The surface this antibody Fv covers on its target, a chorismate mutase from Alphaproteobacteria, is almost entirely helical. It is rich in glutamate, aspartate and arginine, with small hydrophobic patches among the charges. All the structures and binding outcomes here are computed predictions, and none comes from an assay.

The target sequence is: MTECRDLAEVRRNIDRLDEAIVGLLAERAGFVSQAARFKDEEQAVVVPERIEAIISRVRHLATDRGCDADLMEALYRGMIDAFIAYERGVWRAAHPKR

The starting Fv is: VH: EVQLVESGGGLVQPGGSLRLSCATSGFTFSGYDMSWVRQPPGKALEWLGFIRIKLKGGTTEYSASVKGRFSISRDNSQSILYLQMNTLRAEDSATYYCARNYNTLKAFDYWGQGTSVTVSS VL: DIVMTQSPSSLAVSAGEKVTMSCKSSQSLFKKSKNANLLAWYQQKPGQSPKLLIYWADLRYSGVPDRFTGSGSGTDFTLTINGVQAEDLAVYYCKQSLSGTTFGGGTKLELK

Computed backbone of the complex, before any changes:
Amino acid sequence: MTECRDLAEVRRNIDRLDEAIVGLLAERAGFVSQAARFKDEEQAVVVPERIEAIISRVRHLATDRGCDADLMEALYRGMIDAFIAYERGVWRAAHPKR
Amino acid sequence: EVQLVESGGGLVQPGGSLRLSCATSGFTFSGYDMSWVRQPPGKALEWLGFIRIKLKGGTTEYSASVKGRFSISRDNSQSILYLQMNTLRAEDSATYYCARNYNTLKAFDYWGQGTSVTVSS
Amino acid sequence: DIVMTQSPSSLAVSAGEKVTMSCKSSQSLFKKSKNANLLAWYQQKPGQSPKLLIYWADLRYSGVPDRFTGSGSGTDFTLTINGVQAEDLAVYYCKQSLSGTTFGGGTKLELK
Repeated sequence: MTECRDLAEVRRNIDRLDEAIVGLLAERAGFVSQAARFKDEEQAVVVPERIEAIISRVRHLATDRGCDADLMEALYRGMIDAFIAYERGVWRAAHPKR
Repeated sequence: EVQLVESGGGLVQPGGSLRLSCATSGFTFSGYDMSWVRQPPGKALEWLGFIRIKLKGGTTEYSASVKGRFSISRDNSQSILYLQMNTLRAEDSATYYCARNYNTLKAFDYWGQGTSVTVSS
Repeated sequence: DIVMTQSPSSLAVSAGEKVTMSCKSSQSLFKKSKNANLLAWYQQKPGQSPKLLIYWADLRYSGVPDRFTGSGSGTDFTLTINGVQAEDLAVYYCKQSLSGTTFGGGTKLELK
């Protein structure tokens, strides 16, 4: 972990990381959009068992990196909620009959 | 397997106090907001309030019917949810349920079996 | 505060029939950030605790038979049971979760 000398240096490191994070989230959004094509029913957009599997895995990943697993879970649940709303919109656009 | 088990119900006089417990297992308790819901005999369900996870500040909200008299707390190390009921009235007689808030669904996905509280002279 | 009104208060039908029950809210339950109406339906069989049936107005919870269908949006919502079975004898509650949490008064389903 880089030891920063002041708040300005902290913010520059966060800004650098945000660029990388947005790139990864945009890629993830692309795959979430593709997932909608494989789902015959809107019901399939929300899969609690899959959500809990993702959360379990990211908690282990956080622990392995010395990161607070509760923090990582909270972030991922918010992200998953946003992606579900997004995927539901994509699915409905592809299935306009109802 | 997710389980929620309420206890601590019983007979209590008006003006008295009672503490209910909800023992949980089969899930990471500290990661879920938790609610209390009651049901008077033969009547509808009534949401009483909830407590947020520690990461969200551990804050509580209450329905108007119990605000100021009831308080919700949690012990994440023991995975137990509590309802402290003070200044009890006859209209507080009900079956009391704890319920898990599944925030993605904005719904209660698991419920306990309930514990009975009777407030009577 | 959001008021939830269910109708009818009770109804009786024969096994195999279609049942429809209504839930109305005093204001729209649509939440743009979730792209969903924040209304759930619960089933409570005699002597049991409630069980989640429907969330977001029209999505079935895991393990709920497909004879249960939720519909509606905004302020008007419907639960339909297509081909009622004996085990469906229960009280059905709707619940809003947009602003706090409020249950409706319930609809009791009886079999003739």

Numbering runs sequentially along each chain, not by an antibody scheme. Antibody residues are labelled heavy or light, and the rest belong to the target. At the start, the heavy chain meets Glu52, Ala74 and Asp81, while the light chain covers Gln43, Val46 and the helical stretch from Asp81 to Arg88. Each trial is built on, and compared with, the best design so far, called the reference.

Trial 1 combines heavy Tyr32→Phe, light Leu59→Pro and light Tyr61→Asn. Heavy Tyr32, in CDR-H1, hydrogen-bonds to Glu52. In CDR-L2, light Leu59 rests against Gln43 and light Tyr61 has no steady partner. One would expect this variant to bind about as tightly as the reference. The phenylalanine gives up the hydrogen bond and lies against Arg77, the proline still meets Gln43, and the asparagine stays out of contact. The heavy Tyr32 hydroxyl looks dispensable, but the reference stands.

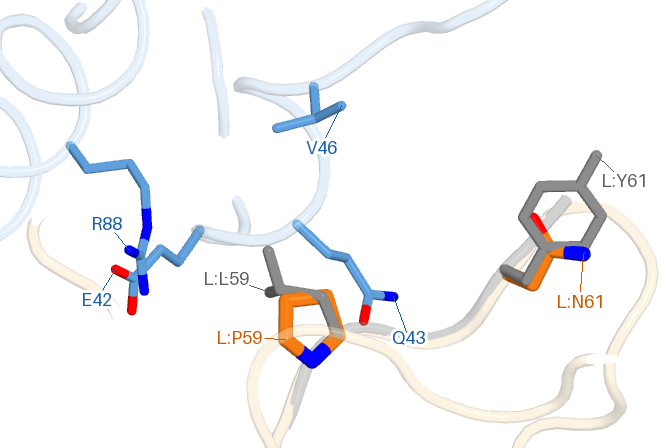
Light Leu59→Pro and Tyr61→Asn with target Glu42, Gln43, Val46 and Arg88; old side chains are gray, new ones orange and target residues blue. Only one of the repeated predictions is pictured each time, with dashes for its possible hydrogen bonds; the text counts only contacts that most of the models share.

Trial 2 makes heavy Tyr102→Pro, light Tyr55→Arg and light Tyr61→Asn. Heavy Tyr102, in CDR-H3, both presses against Glu52 and hydrogen-bonds to it, and light Tyr55, a framework residue, covers Val46. The variant is predicted to be neither appreciably stronger nor weaker than the reference, and is set aside. The Fv shifts, placing the proline against Pro48 and letting the arginine hydrogen-bond to the backbone of Gln43 and Val46; the asparagine remains free. The heavy chain gains packing against Glu52, Glu73 and Arg77, but hydrogen bonds from heavy Thr104 to Asp81 and light Arg60 to Gln43 disappear. Gains and losses plausibly cancel.

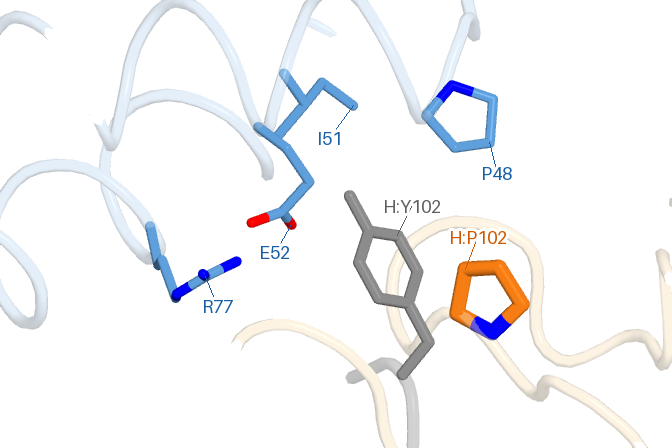
Heavy Tyr102→Pro with target Pro48, Ile51, Glu52 and Arg77.

Trial 3 is heavy Tyr102→Lys alone, replacing the ring against Glu52 with a flexible, positive side chain. If you make this mutation, predicted binding goes down. The Fv can no longer be placed reliably, so there are no new contacts to read. Lysine could in principle pair with glutamate, but apparently that does not replace the tyrosine's combination of packing and hydrogen bonding.

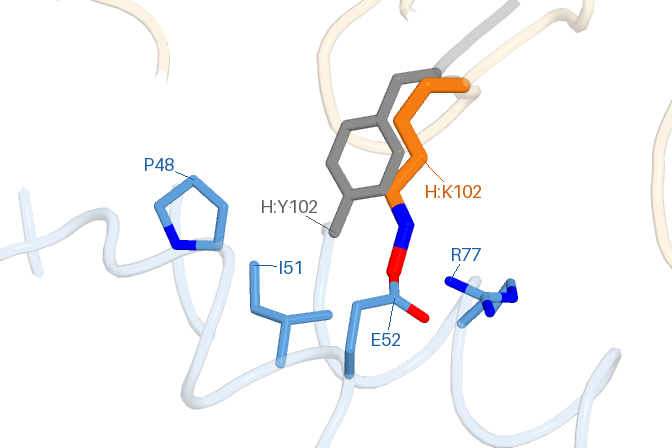
Heavy Tyr102→Lys with target Pro48, Ile51, Glu52 and Arg77.

Trial 4 brings together heavy Tyr32→Thr, heavy Tyr102→Leu and light Asn35→Lys. Both tyrosines hydrogen-bond to Glu52, while light Asn35, in CDR-L1, sits against Ala85 and has a backbone hydrogen bond with Arg88. In the modelled complex, this variant binds less favorably than the reference, and its orientation is uncertain. Removing both partners of Glu52 could be responsible, as could a lysine near the target's arginines; the effects cannot be separated.

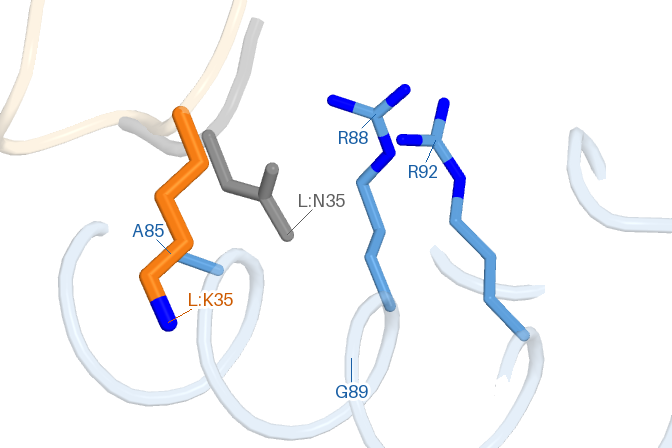
Light Asn35→Lys with target Ala85, Arg88, Gly89 and Arg92.

Trial 5 makes a single change, heavy Tyr32→Ser, shortening one of the side chains that reach Glu52. The predicted outcome for binding is essentially no change. The serine finds no lasting contact, which suggests that this hydrogen bond contributes little while heavy Tyr102 is present.

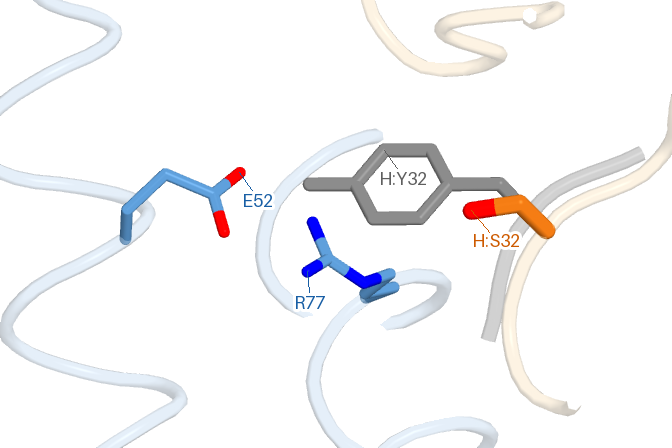
Heavy Tyr32→Ser with target Glu52 and Arg77.

Trial 6 is light Asp58→Ile in CDR-L2, where the aspartate lies close to another negative charge, Glu42. One would expect much the same affinity as for the reference. The isoleucine only grazes Glu42, Arg88 and Arg92. Perhaps the repulsion is mild to begin with, and the replacement buries too little surface to matter.

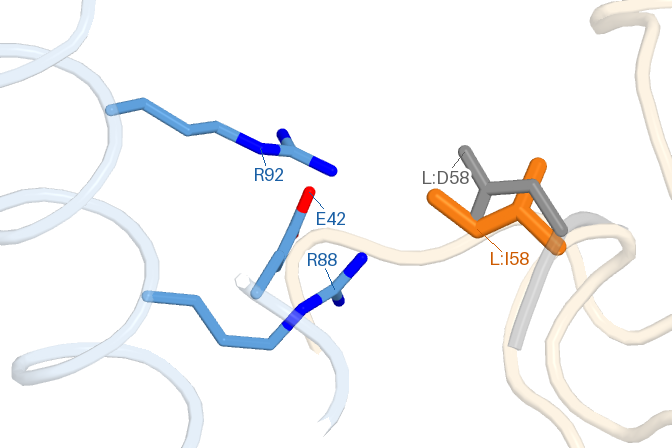
Light Asp58→Ile with target Glu42, Arg88 and Arg92.

Trial 7 pairs light Tyr55→Phe, over Val46, with light Asp58→Val, beside Glu42. The variant is computed to be about as strong a binder as the reference, which is still the starting Fv. The phenylalanine keeps the Val46 contact, so the ring seems sufficient there, and the valine just brushes Arg88. Nearby, light Arg60 trades its backbone hydrogen bond with Gln43 for a salt bridge to Glu41.

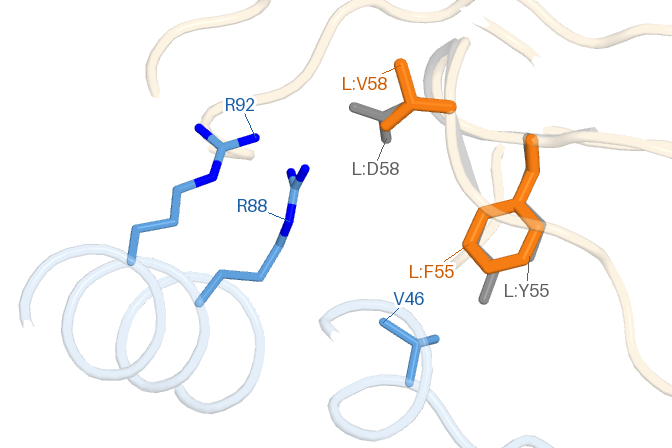
Light Asp58→Val and Tyr55→Phe with target Val46, Arg88 and Arg92.

Trial 8 combines heavy Leu55→Ser, at a CDR-H2 position touching Ala74, with heavy Tyr102→Arg, opposite Glu52. Make both mutations and predicted binding drops. No dependable arrangement of the complex emerges. This echoes the lysine result and again suggests that positive charge is a poor substitute for the ring, though losing the leucine may also contribute.

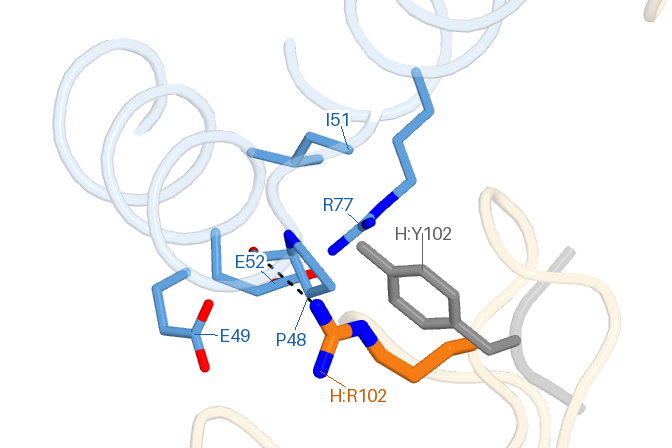
Heavy Tyr102→Arg with target Pro48, Glu49, Ile51, Glu52 and Arg77.

Trial 9 makes heavy Gly31→Met and light Lys34→Arg. The glycine, in CDR-H1, scarcely reaches Glu73, and the lysine, in CDR-L1, forms a salt bridge with Asp81. In the modelled complex, the variant binds far more favorably than the reference, and takes its place. The methionine lies against Asp70 and Glu73, while the arginine preserves the salt bridge. New packing where there was no side chain is an attractive explanation, since even acidic residues offer methylene groups to rest on, but neither mutation is tested alone.

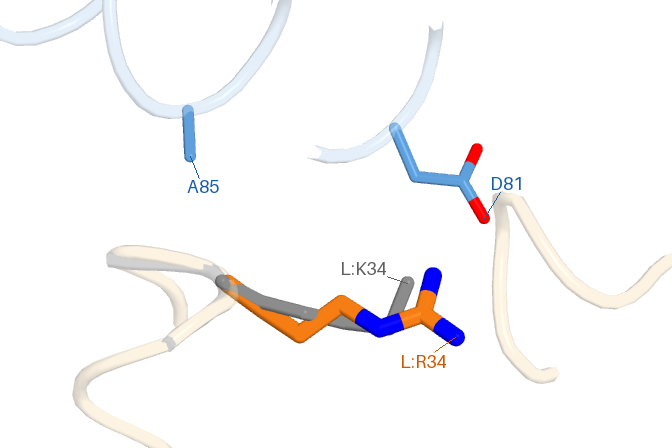
Light Lys34→Arg with target Asp81 and Ala85.

Trial 10 introduces heavy Leu55→Asp and light Asn35→Glu. In the new reference, the leucine touches Asp70; the asparagine sits against Ala85, hydrogen-bonds to its backbone and retains the backbone bond with Arg88. The predicted outcome is a decline in binding. The aspartate meets Ala74, as heavy Met31 now does too, and the glutamate keeps the Arg88 bond and gains a salt bridge to Arg92 but leaves Ala85. That loss, or a carboxylate near the acidic Asp70 and Glu73, may outweigh the new ion pair.

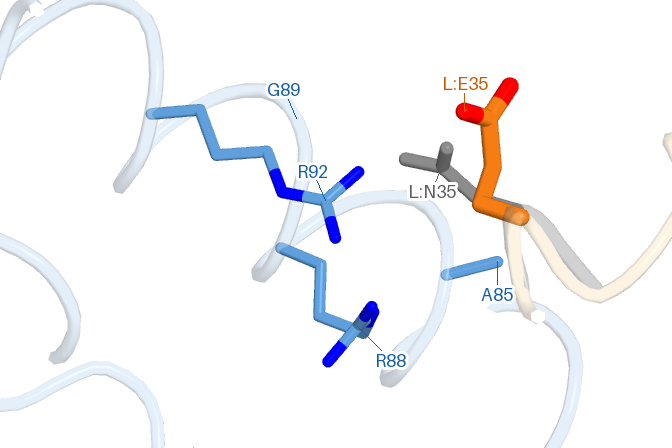
Light Asn35→Glu with target Ala85, Arg88, Gly89 and Arg92.

Trial 11 is heavy Ser30→His, at a CDR-H1 position in only glancing contact with Asp70. One would expect this variant to bind more tightly than the reference, and it is carried forward. The histidine both hydrogen-bonds to Asp70 and rests against it. Here the gain belongs to one mutation, probably because the imidazole spans a gap that serine cannot and offers the carboxylate a donor.

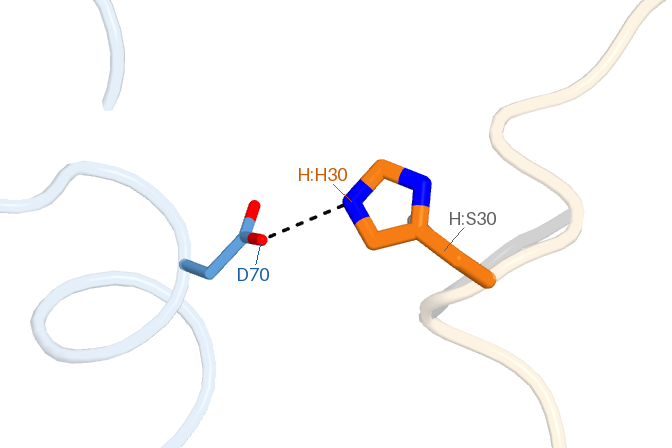
Heavy Ser30→His with target Asp70.

Trial 12 combines heavy Tyr32→Glu and light Leu59→Ser. In this reference the tyrosine only skims Glu52 and Arg77, and the leucine lies against Gln43. The variant is predicted to be the weaker binder. The glutamate ends up near the like charge of Glu73, the serine hardly reaches Gln43 or Arg88, and heavy Thr104 loses its packing against Asp81. Since serine is tolerated at heavy position 32, added charge is a likelier problem than the missing ring, although the reduced light-chain packing could also matter.

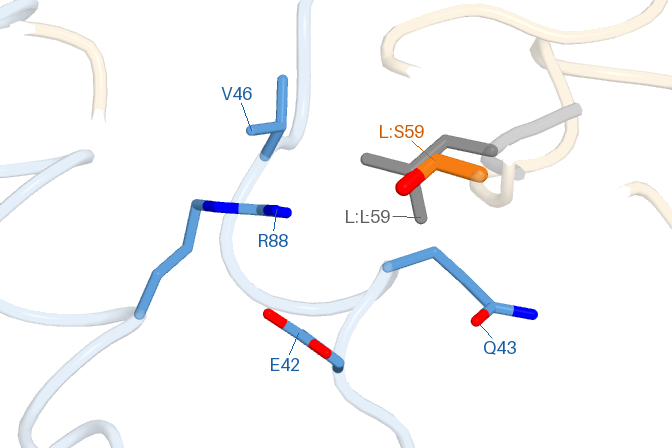
Light Leu59→Ser with target Glu42, Gln43, Val46 and Arg88.

Trial 13 is heavy Leu55→Phe, enlarging the side chain that touches Asp70. If you make this mutation, predicted binding stays about where it is, so the leucine remains. The ring spreads across Asp70, Leu71 and Ala74, and heavy Tyr32 regains its hydrogen bond to Glu52. These contacts do not explain why nothing is gained.

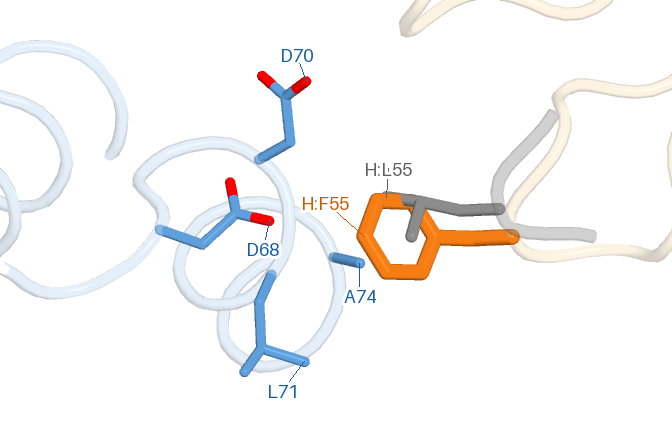
Heavy Leu55→Phe with target Asp68, Asp70, Leu71 and Ala74.

Trial 14 makes light Arg34→Lys, light Asn35→Leu and light Tyr55→Phe. The arginine pairs with Asp81, the asparagine has hydrogen bonds with Ala85, Arg88 and Arg92, and the tyrosine covers Val46. In the computed complex, the variant binds more favorably and becomes the reference. The restored lysine makes a backbone hydrogen bond with Arg88 instead of a salt bridge. The leucine lies against Arg88, with backbone hydrogen bonds to it and Arg92, the phenylalanine stays on Val46, and heavy Tyr32 bonds to Glu52 again. Leucine may suit the aliphatic stem of Arg88, but the gain can only be assigned to the three mutations together.

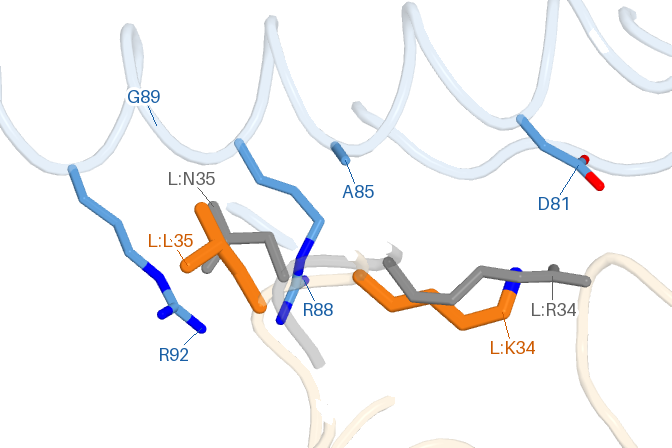
Light Asn35→Leu and Arg34→Lys with target Asp81, Ala85, Arg88, Gly89 and Arg92.

Trial 15 makes two CDR-L1 changes, light Phe30→Tyr and light Ser33→Asp. The phenylalanine has no persistent target contact, and the serine just brushes Ala85. The predicted outcome is no real change in binding. The tyrosine is likewise unengaged and the aspartate only brushes Ala85, so the new polar groups presumably have nothing to pair with.

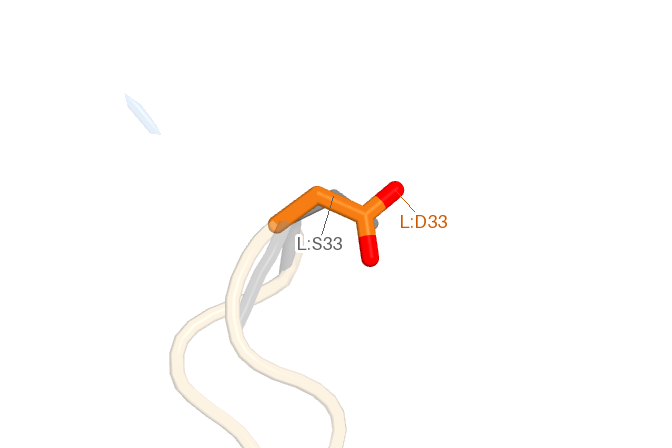
Light Ser33→Asp, with no target residue close enough to be drawn.

Trial 16 combines light Ser33→Asp with heavy Ile53→Leu and heavy Gly58→Glu, two CDR-H2 positions lacking steady contact with the target. One would expect this variant to bind about as tightly as the reference, which is retained. Neither new heavy-chain residue engages the target, and the aspartate, like the serine, merely grazes Ala85. These positions seem too peripheral for the substitutions to count.

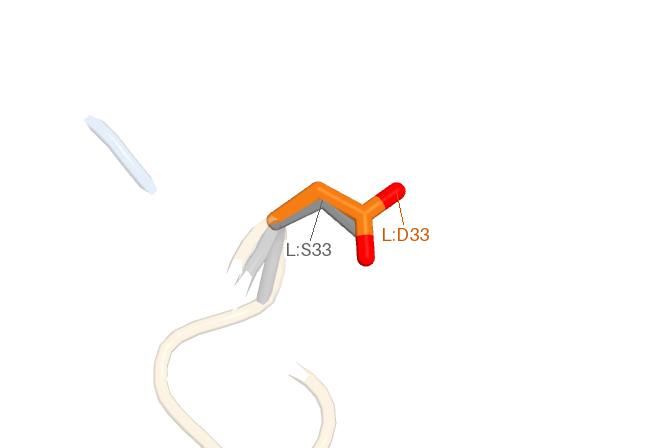
Light Ser33→Asp in this variant, with no target residue near enough to show.

The best design is therefore the one from trial 14. It differs from the start by heavy Ser30→His, heavy Gly31→Met, light Asn35→Leu and light Tyr55→Phe, light position 34 having returned to lysine. It is predicted to bind far better than the starting Fv, with moderate confidence in the modelled interface.

Its sequence is: VH: EVQLVESGGGLVQPGGSLRLSCATSGFTFHMYDMSWVRQPPGKALEWLGFIRIKLKGGTTEYSASVKGRFSISRDNSQSILYLQMNTLRAEDSATYYCARNYNTLKAFDYWGQGTSVTVSS VL: DIVMTQSPSSLAVSAGEKVTMSCKSSQSLFKKSKLANLLAWYQQKPGQSPKLLIFWADLRYSGVPDRFTGSGSGTDFTLTINGVQAEDLAVYYCKQSLSGTTFGGGTKLELK

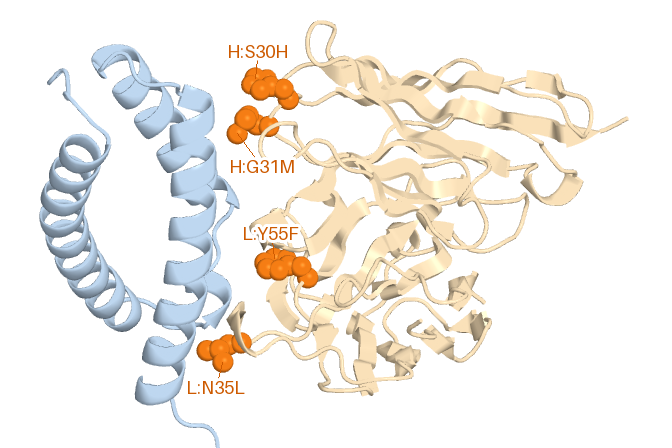
The whole final complex, with the target pale blue, the Fv pale orange and the side chains that differ from the start as orange spheres.

On this charged surface, the predictions favor side chains that lie against the target's charged residues, ideally with a hydrogen bond as well. At Asp70 and Glu73, that means histidine at heavy 30, the one gain traced to a single mutation, and probably methionine at heavy 31, with leucine or phenylalanine at heavy 55. Glu52 is well served by heavy Tyr102, and Asp81 by the hydroxyl of heavy Thr104. On the light chain, the favored arrangement has an aromatic ring at 55 over Val46, light Trp56 (never varied) across Val46, Ile84 and Arg88, lysine at 34 with leucine at 35 beside Arg88, and light Leu59 and Arg60 at Gln43.

The predictions argue against choosing residues by opposite charge alone. Lysine at heavy 102 is disfavored, as are the combinations with arginine or leucine there, and proline breaks even only with other mutations and a shifted Fv. Acidic residues at heavy 32 and 55 are also best avoided, though that evidence comes from paired mutations. Removing the charge at light 58, or changing residues that hardly reach the target, brings no predicted benefit.